# Reading an antibody interface on a ParE-like toxin

The starting design is an antibody Fv modelled against a bacterial ParE-like toxin domain-containing protein.

Starting design: VH: QVQLQESGPGLVKPSETLSLTCTVSGGSVIGELSINGWIRQPPGKGLEWIGSIDFSGEKLYNPSLKSRVTISVDTSKNQFSLKMNSMTAADTAVYYCARNDGVEYSGGFPTIGYLFDYWGQGTLVTVSS VL: QSALTQPPSVSGAPGQRVAISCTGSSANSLLVKTYHWYQQLPRTAPKLLIYGDDDRASGVPDRFSGSQSGTSASLVITGLQPEDEADYFCQSFDYIRMAAVFGTGTKVTVL

Target: MKHFTSPEFWKLYRTLPHSVKDLADKNFSLLKNNPRHPSLHMKKAGRYWSVRVGLHYRAVAVEVLSGLLWFWIGSHEDYNKLMG

This is the structural model for those sequences.
Amino acid sequence: MKHFTSPEFWKLYRTLPHSVKDLADKNFSLLKNNPRHPSLHMKKAGRYWSVRVGLHYRAVAVEVLSGLLWFWIGSHEDYNKLMG
Amino acid sequence: QVQLQESGPGLVKPSETLSLTCTVSGGSVIGELSINGWIRQPPGKGLEWIGSIDFSGEKLYNPSLKSRVTISVDTSKNQFSLKMNSMTAADTAVYYCARNDGVEYSGGFPTIGYLFDYWGQGTLVTVSS
Amino acid sequence: QSALTQPPSVSGAPGQRVAISCTGSSANSLLVKTYHWYQQLPRTAPKLLIYGDDDRASGVPDRFSGSQSGTSASLVITGLQPEDEADYFCQSFDYIRMAAVFGTGTKVTVL
């Protein structure tokens, strides 16, 4: 499974607190090396996938032919609004 | 530098199928992270995205046109193509092929940009009896 | 409904500043968009002008600039020249529909 990012993902990423960026970078490393690692808490909703980024943040991807395209990252509260 | 050239009929009868081909020169039709697309413009009107086919073979289509559009690639001829069924007068437009040929990585991941940095000159397709 | 809204036309005298807005309908503020801009001179193909909201394509003069805030974007032309008379289109990508979306287009007239 391959992973891609969108420019919109990186715009949202740049607004995050530094500590959250560090956690996101760690999870990107896990996605490359062990995408089924339990700490990712990968969940599927329709064609969307999400992972945890620490206790209070989520990243969202859409399924594409060759993998996942990560287009969103934000707080858990905003994730619930986006996906609800 | 990549160049794109549309070819195909300028006149199509109502209910018939449009077939257009875009020939890519100065690069491979399938590039790293490339996205090849079709956009049309009715005379005096705006741009409408029809669809795309990317480096992986994924096809995306405008939802309003999806039922009658097929985009494909022929690597042996370095071409990609548009087929649009059930043409009507409302489909009269200039048809452009276009491509994103940019390669970008961020955070060690490839970044997919849905934009068009290369365009063909366009070909007018008229639907008339 | 999937189009981005632009003013139909704007005009200015040579040397003036004009701005073109691009706004998504029913925009969800939680989804950030990236906007690209195309210039279409009369009877020619569109040409990429600005990408990634504010980056100029190769060969584009720095009197063209872009900016973005939330679900809206703006293209600004300073020092307006007669050759800037053209149609201008914004474009973004909708990750819910997985579709590229063009703006309605703006004709720039140089008085």
């Amino acid at each position: 499974m391959k992973h891609f990012t969108s420019p919109e993902f990186w715009k949202l990423y740049r607004t995050l607190p530094h500590s959250v960026k560090d956690l996101a970078d760690k999870n990107f490393s896990l996605l490359k090396n062990n995408p089924r690692h339990p700490s990712l808490h990968m969940k599927k909703a329709g064609r969307y996938w999400s992972v945890r980024v620490g206790l209070h943040y989520r990243a969202v991807a859409v399924e594409v032919l060759s993998g996942l395209l990560w287009f969103w990252i934000g707080s858990h509260e905003d994730y619930n609004k986006l996906m609800g | 530098q990549v160049q794109l050239q549309e070819s195909g009929p300028g006149l199509v009868k109502p209910s018939e199928t449009l077939s257009l081909t875009c020939t890519v020169s100065g690069g491979s039709v399938i590039g790293e992270l490339s996205i090849n697309g079709w956009i049309r413009q009715p005379p005096g009107k705006g741009l409408e995205w029809i669809g795309s086919i990317d480096f992986s073979g994924e096809k995306l289509y405008n939802p309003s046109l999806k039922s009658r559009v097929t985009i494909s690639v022929d690597t042996s001829k370095n071409q990609f193509s548009l087929k649009m069924n059930s043409m009507t007068a409302a489909d009269t437009a200039v048809y452009y092929c276009a491509r994103n040929d940019g390669v970008e990585y961020s955070g060690g991941f490839p970044t997919i940009g849905y934009l068009f940095d290369y365009w063909g000159q366009g070909t007018l397709v008229t639907v008339s009896s | 409904q999937s189009a981005l809204t632009q003013p139909p036309s704007v005009s200015g005298a040579p040397g003036q500043r004009v701005a073109i807005s691009c706004t998504g309908s029913s925009a969800n503020s939680l989804l950030v968009k990236t906007y690209h801009w195309y210039q279409q001179l009369p009877r020619t193909a569109p040409k990429l002008l600005i990408y990634g909201d504010d980056d100029r394509a190769s060969g584009v003069p720095d009197r063209f600039s872009g900016s973005q805030s939330g679900t809206s974007a703006s293209l600004v032309i300073t020092g307006l020249q007669p050759e800037d008379e053209a149609d201008y289109f914004c474009q973004s990508f909708d990750y819910i529909r997985m579709a590229a979306v063009f703006g309605t287009g703006t004709k720039v007239t140089v008085l």

Numbering is sequential along each chain. Binder residues carry VH or VL, and unprefixed residues are the target's.

CDR-H3 lies along a target strand, where VH P110 and VH I112 form backbone hydrogen bonds with T5 and rest against F4. CDR-H2 meets the loop at V64 and L65. VL Y95 sits against S6, L69 and F71 and hydrogen-bonds to E8, while VL D53 forms a salt bridge with K11.

All structures and outcomes here are computed, and none has been measured experimentally. Each round mutates the parent sequence, the best design so far, and is compared with it.

## Round 1

Does VH G57Y/G108E raise predicted binding?

It doesn't; binding is about flat, and the parent sequence stays. VH Y57 only grazes L65, as the glycine does. VH E108 gives up a backbone hydrogen bond to K32 without forming a salt bridge, a loss that new contacts from VH F109 and VH P110 may offset.

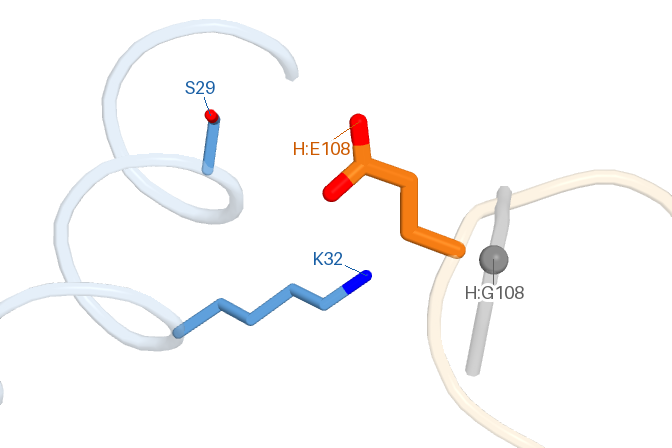
VH G108E beside target S29 and K32, with the old side chain gray, the new one orange and target residues blue. In every panel, a dashed line is a polar contact in that particular model; only those that persist from model to model count as bonds in the text.

## Round 2

In what direction, if any, would VL L31F/M98Y move predicted binding?

Sharply downward. VL F31 keeps the leucine's partners, F71 and L82. VL Y98 trades the methionine's packing on V62 for glancing contacts, and packing on L69 and Y48 is lost elsewhere. A rigid ring may fit poorly where a flexible chain lies comfortably.

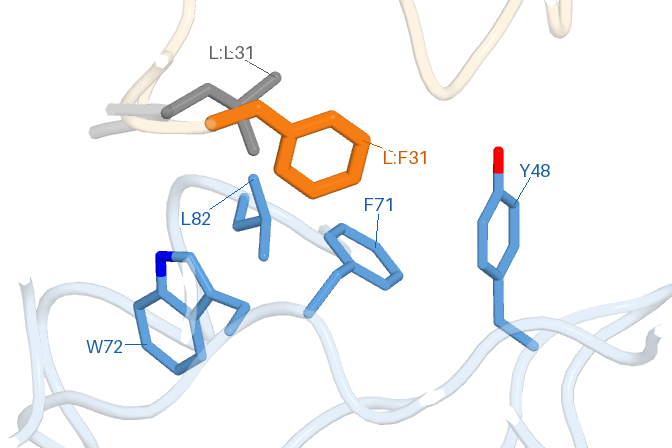
VL L31F among target Y48, F71, W72 and L82.

## Round 3

True or false: VH P110E/I112V strengthens modelled binding?

False; it gets much weaker. Both positions keep their backbone bonds to T5, and VH V112 still reaches F4, but VH E110 loses the proline's contact with that ring. A carboxylate is probably a poor replacement beside an aromatic surface.

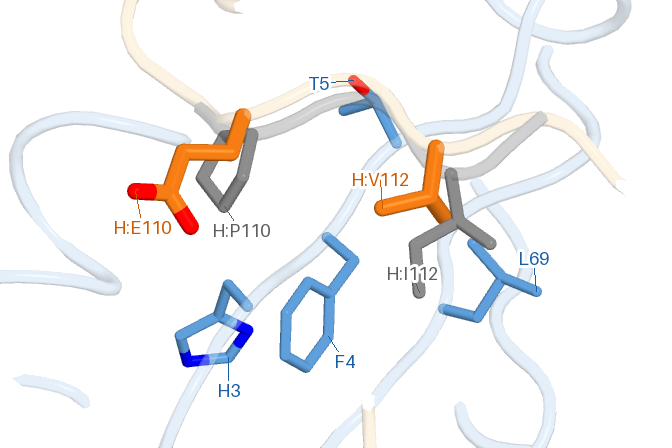
VH P110E/I112V with target H3, F4, T5 and L69.

## Round 4

Is VH E58S/P110V/T111I with VL K33Y expected to raise binding?

No, it lowers it. VH S58 keeps the hydrogen bond to the L65 backbone but loses the glutamate's packing on V64 and L65. VH I111 exchanges a T5 hydrogen bond and S6 contact for W10 packing, while VH V110 and VL Y33 preserve their backbone bonds. Lost packing may matter, though no mutation is isolated.

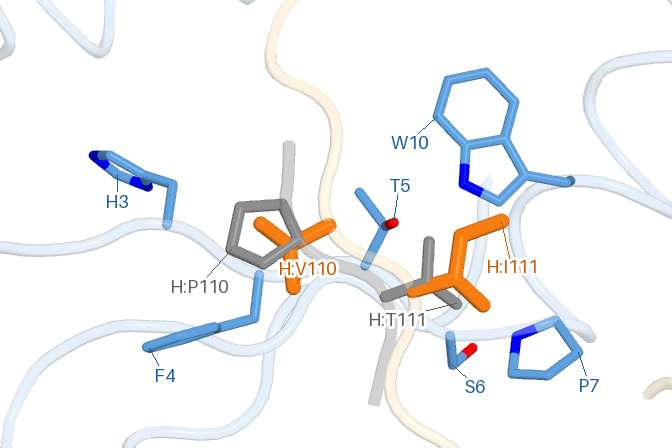
VH P110V/T111I near target F4, T5, P7 and W10.

## Round 5

Which way, if any, does VH S106T/Y114K with VL L30Y/T34E move computed binding?

Far downward, and the model finds no reliable pose. In the parent sequence, VL T34 hydrogen-bonds to E8 and VH Y114 lies against L69. Glutamate beside E8 could be repelled, and lysine would bring charge to a nonpolar contact.

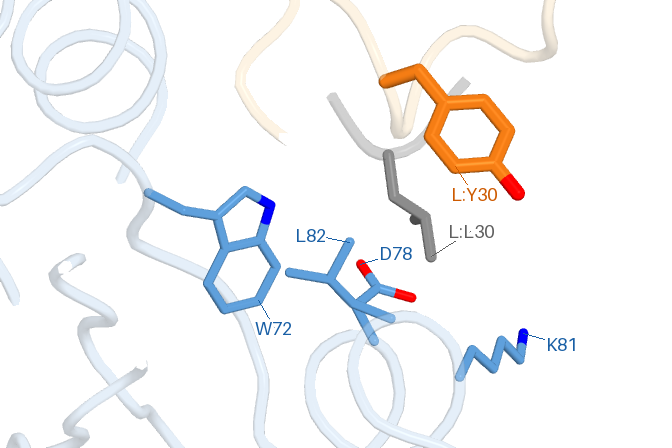
VL L30Y laid onto the parent's pose, near target W72, D78, K81 and L82.

## Round 6

Is it true that VH F55S/S56Q/F109L with VL Y95D strengthens predicted binding?

No; it becomes far weaker, with no dependable placement. Three rings disappear together: VH F55 from F4, VH F109 from its site among H3, T5, F28 and K32, and VL Y95 from L69 and F71. Their smaller replacements probably cannot cover those surfaces.

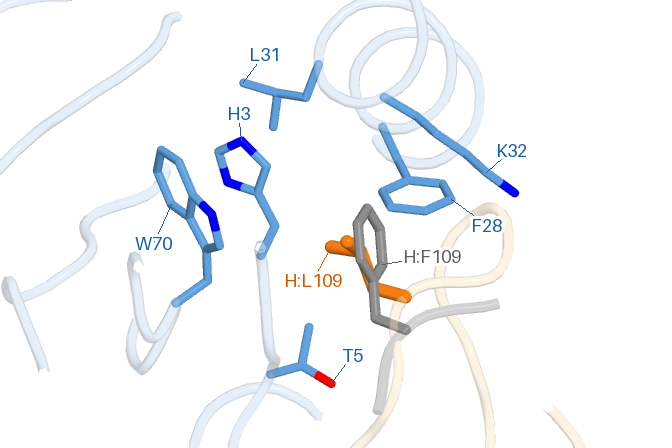
VH F109L with target H3, T5, F28 and K32.

## Round 7

Does VH S106Y/P110W raise modelled binding?

It doesn't; it lowers it. VH Y106 still meets W10, and VH W110 retains F4 packing and the T5 backbone bond, so the contacts don't explain the drop. Proline restricts the backbone, and may help hold this loop in shape.

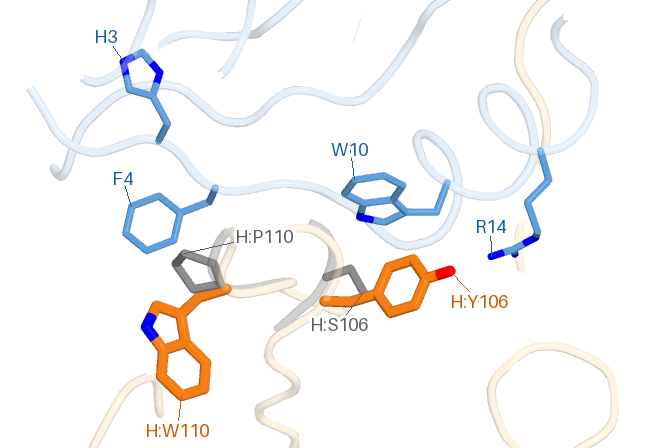
VH S106Y/P110W near target H3, F4, W10 and R14.

## Round 8

In what direction, if any, would VH G107T/F109V with VL D53Y/Y95D shift predicted binding?

Steeply downward, leaving the pose uncertain. The mutations remove the charge that pairs with K11 and two well-packed rings. VL D95 would also put an acid next to E8, where the tyrosine offers a hydrogen bond, so repulsion may add to the loss.

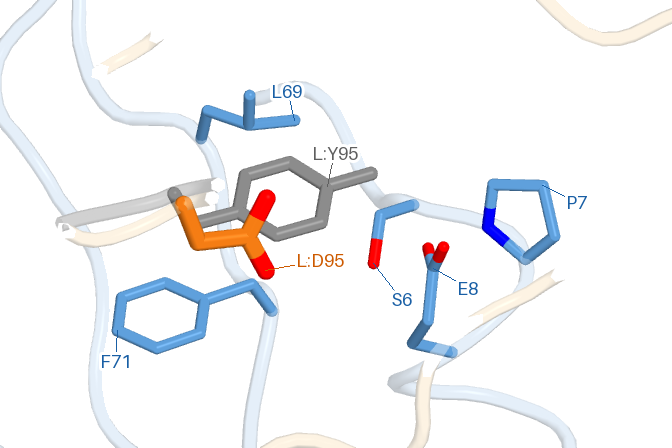
VL Y95D overlaid on the parent's pose, with target S6, E8, L69 and F71.

## Round 9

True or false: VH S56L with VL K33E strengthens computed binding?

False; it gets weaker. VH L56 packs against F4 and L65, where the serine makes little contact. VL E33 keeps its backbone bond to K11, but nearby VL L31 loses F71. The charge reversal may unsettle CDR-L1, though either mutation could be responsible.

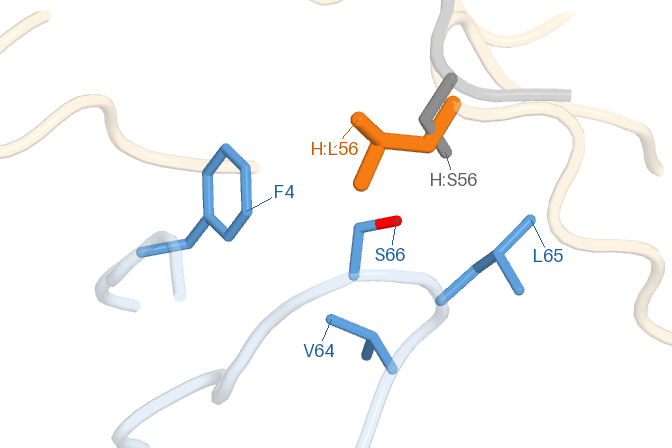
VH S56L beside target F4, V64, L65 and S66.

## Round 10

Is VH T111I with VL M98L expected to raise binding?

It is, and both mutations enter the parent sequence. VH I111 gives up the T5 hydrogen bond and S6 contact, keeps P7 and gains W10. VL L98 touches R47 and V64 as well as V62. CDR-H2 also rearranges its contacts around L65 and S66.

Branched nonpolar side chains seem to suit both mutated sites. VH T111I also appears in the weaker round 4 variant, however, so it cannot take the credit alone.

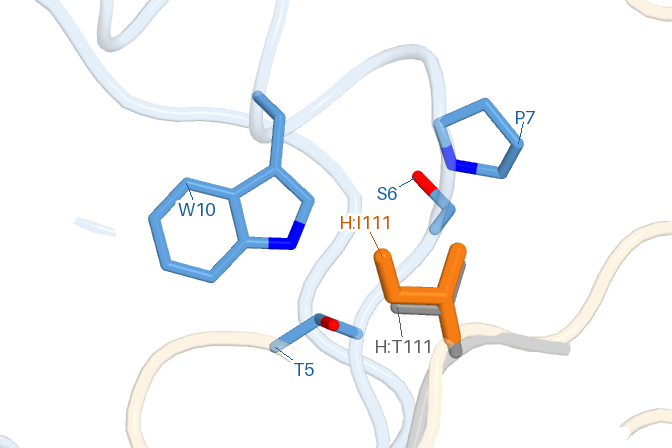
VH T111I with target T5, S6, P7 and W10.

## Round 11

Which way, if any, does VH G107S with VL D53N/Y95P/L98W move modelled binding?

Far downward, and no convincing pose emerges. VL N53 cannot make the K11 salt bridge, and VL P95 lacks the tyrosine's aromatic ring and hydroxyl. VL W98 may be too bulky beside V62, echoing the tyrosine of round 2.

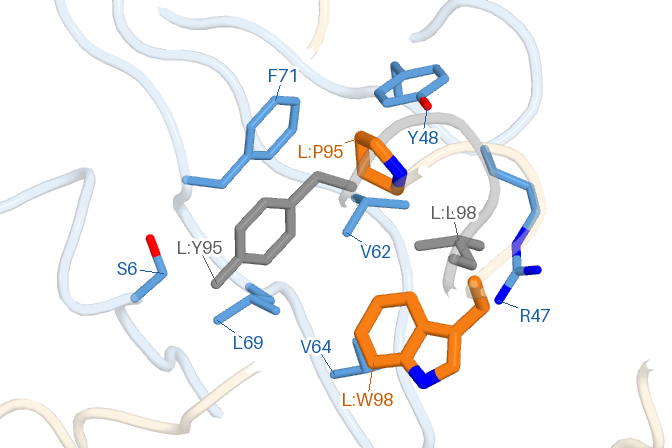
VL Y95P/L98W near target R47, Y48, V62, L69 and F71.

## Round 12

Is it true that VH G107K/G113Y with VL L30A/R97L strengthens predicted binding?

Yes, it improves, and all four mutations carry forward. VH K107 replaces a backbone bond to K32 with packing on W10 and Y13 and a salt bridge to D25. Lysine plausibly suits this site because its hydrocarbon stem can lie against rings while its tip reaches an acid.

VH Y113 packs on P7, which the glycine hardly touches. VL A30 loses D78 but keeps its backbone bond to W72, and neither residue at VL 97 holds a steady contact. The VH mutations offer the clearer explanation, though none is tested alone.

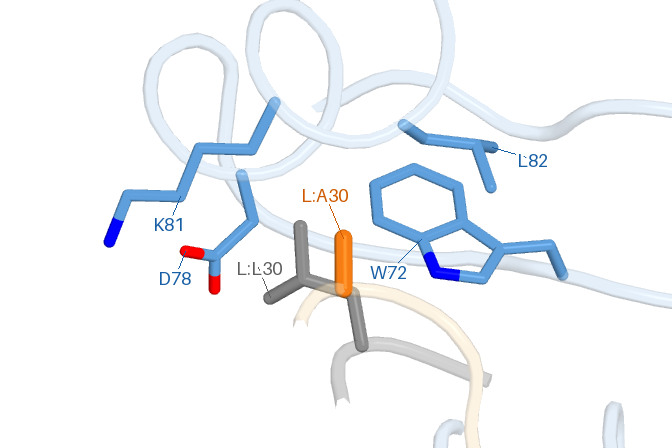
VL L30A beside target W72, D78, K81 and L82.

## Round 13

Does VH E58D/I112L with VL K33Q/Y95K raise computed binding?

It doesn't; it lowers it greatly, and the antibody cannot be placed with confidence. VL K95 might pair with E8, but probably cannot replace a ring against L69 and F71. The VH mutations could also disturb packing on V64, L65 and F4.

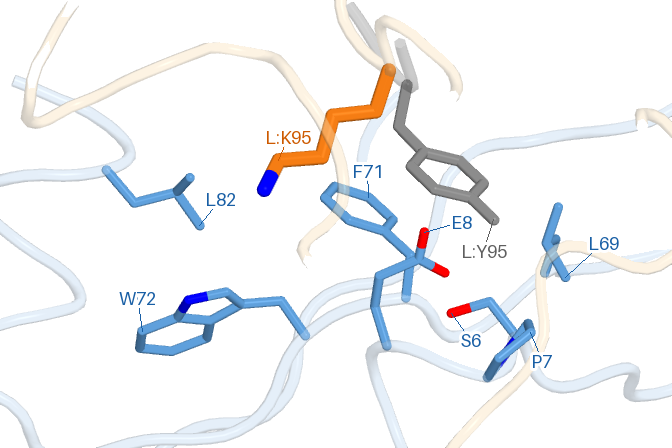
VL Y95K laid onto the parent's pose, near target S6, E8, L69 and F71.

## Round 14

In what direction, if any, would VH E58R/S106Y/Y113P with VL I96L move predicted binding?

It stays about level, so the parent sequence is kept. VH R58 retains V64 and moves its hydrogen bond from the L65 backbone to that of E63. VH Y106 and VH P113 still cover W10 and P7. VL L96 gains L82 and a backbone bond to Y48, while VL Y95 loses its E8 bond. Gains and losses may cancel.

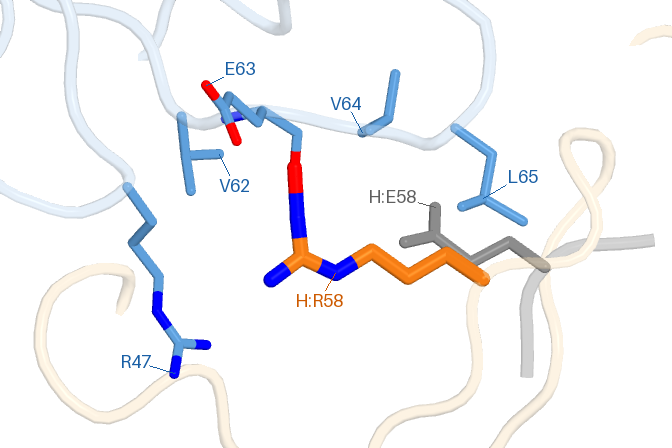
VH E58R with target E63, V64 and L65.

## Round 15

True or false: VH P110F/I111F/Y114N with VL Y95N strengthens modelled binding?

False; it gets much weaker. VH F110 keeps the proline's contacts, and VH F111 loses S6. VL N95 still bonds to E8 and touches F71, but both asparagines leave L69, as does VH I112. Uncovering that nonpolar strand residue is a likely cost.

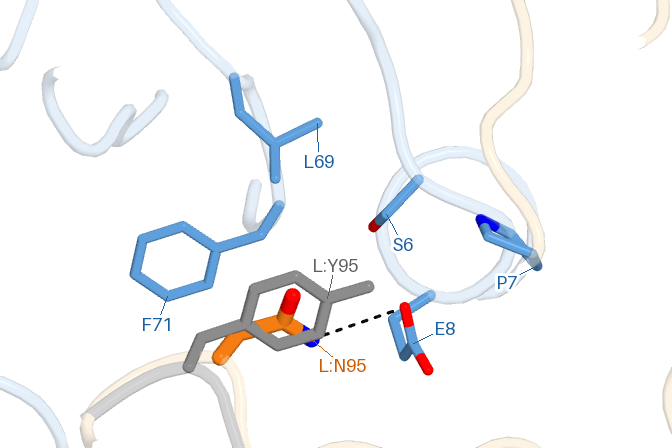
VL Y95N among target S6, E8, L69 and F71.

## Round 16

Is VH G108S/Y113G with VL S29L/Y95F expected to raise binding?

No, it lowers it sharply, with no trustworthy pose. VL F95 lacks the hydroxyl for bonding to E8, and VH G113 removes a ring from P7. The other two positions only brush the target in the parent sequence but could affect loop shape. The cause remains unresolved.

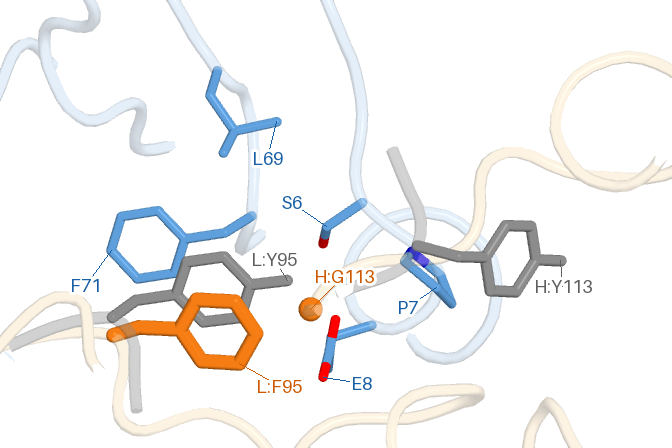
VL Y95F and VH Y113G overlaid on the parent's pose, with target P7, E8, L69 and F71.

## Round 17

Which way, if any, does VH G57L/I111Q move computed binding?

Far downward. VH L57, like the glycine, scarcely meets L65. VH Q111 keeps S6, P7 and W10 and even adds a hydrogen bond to W10, so the contacts don't account for the result. Burying a polar amide here may cost more than that bond repays.

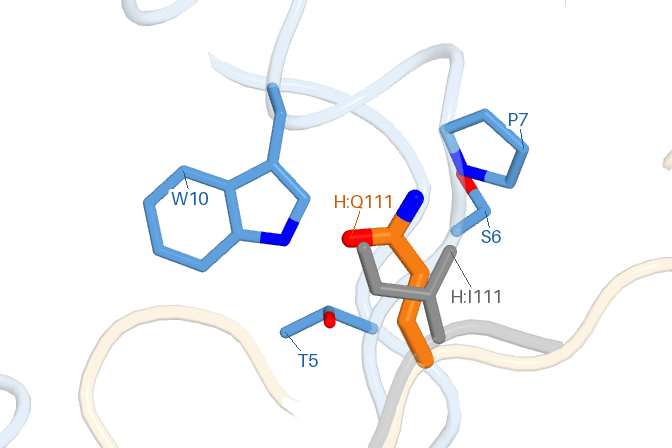
VH I111Q beside target T5, S6, P7 and W10.

## What this target wants from a binder

The best design carries VH G107K/T111I/G113Y and VL L30A/R97L/M98L, from rounds 10 and 12. Its predicted binding is far better than the starting design's, and its interface is modelled with confidence.

Final design: VH: QVQLQESGPGLVKPSETLSLTCTVSGGSVIGELSINGWIRQPPGKGLEWIGSIDFSGEKLYNPSLKSRVTISVDTSKNQFSLKMNSMTAADTAVYYCARNDGVEYSKGFPIIYYLFDYWGQGTLVTVSS VL: QSALTQPPSVSGAPGQRVAISCTGSSANSALVKTYHWYQQLPRTAPKLLIYGDDDRASGVPDRFSGSQSGTSASLVITGLQPEDEADYFCQSFDYILLAAVFGTGTKVTVL

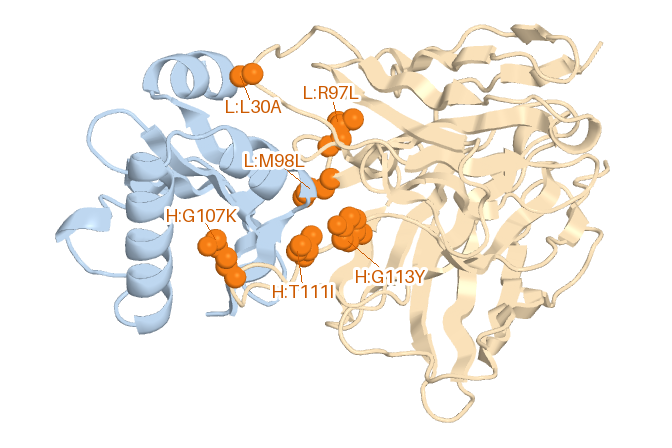
The final complex, with the target pale blue, the binder pale orange and side chains that differ from the start as orange spheres.

Because every round combines mutations, preferences at single positions are inferences. The predictions favor a CDR-H3 that pairs with the T5 backbone and covers F4 through VH P110 and VH I112, with VH F109 against F28. Around this core they favor lysine at VH 107 reaching D25, a branched nonpolar residue at VH 111 against W10, and a side chain at VH 113 that covers P7.

On the light chain, they favor tyrosine at VL 95 over L69 and F71, leucine at VL 98 beside V62, an acid at VL 53 for K11, and a small hydrogen-bonding residue at VL 34 for E8.

They disfavor large rings at VL 98, an amide at VH 111, and acids facing E8. Every variant that replaces VH F109, VH P110, VL K33 or VL Y95 is predicted to bind more weakly, so those residues are safest left in place.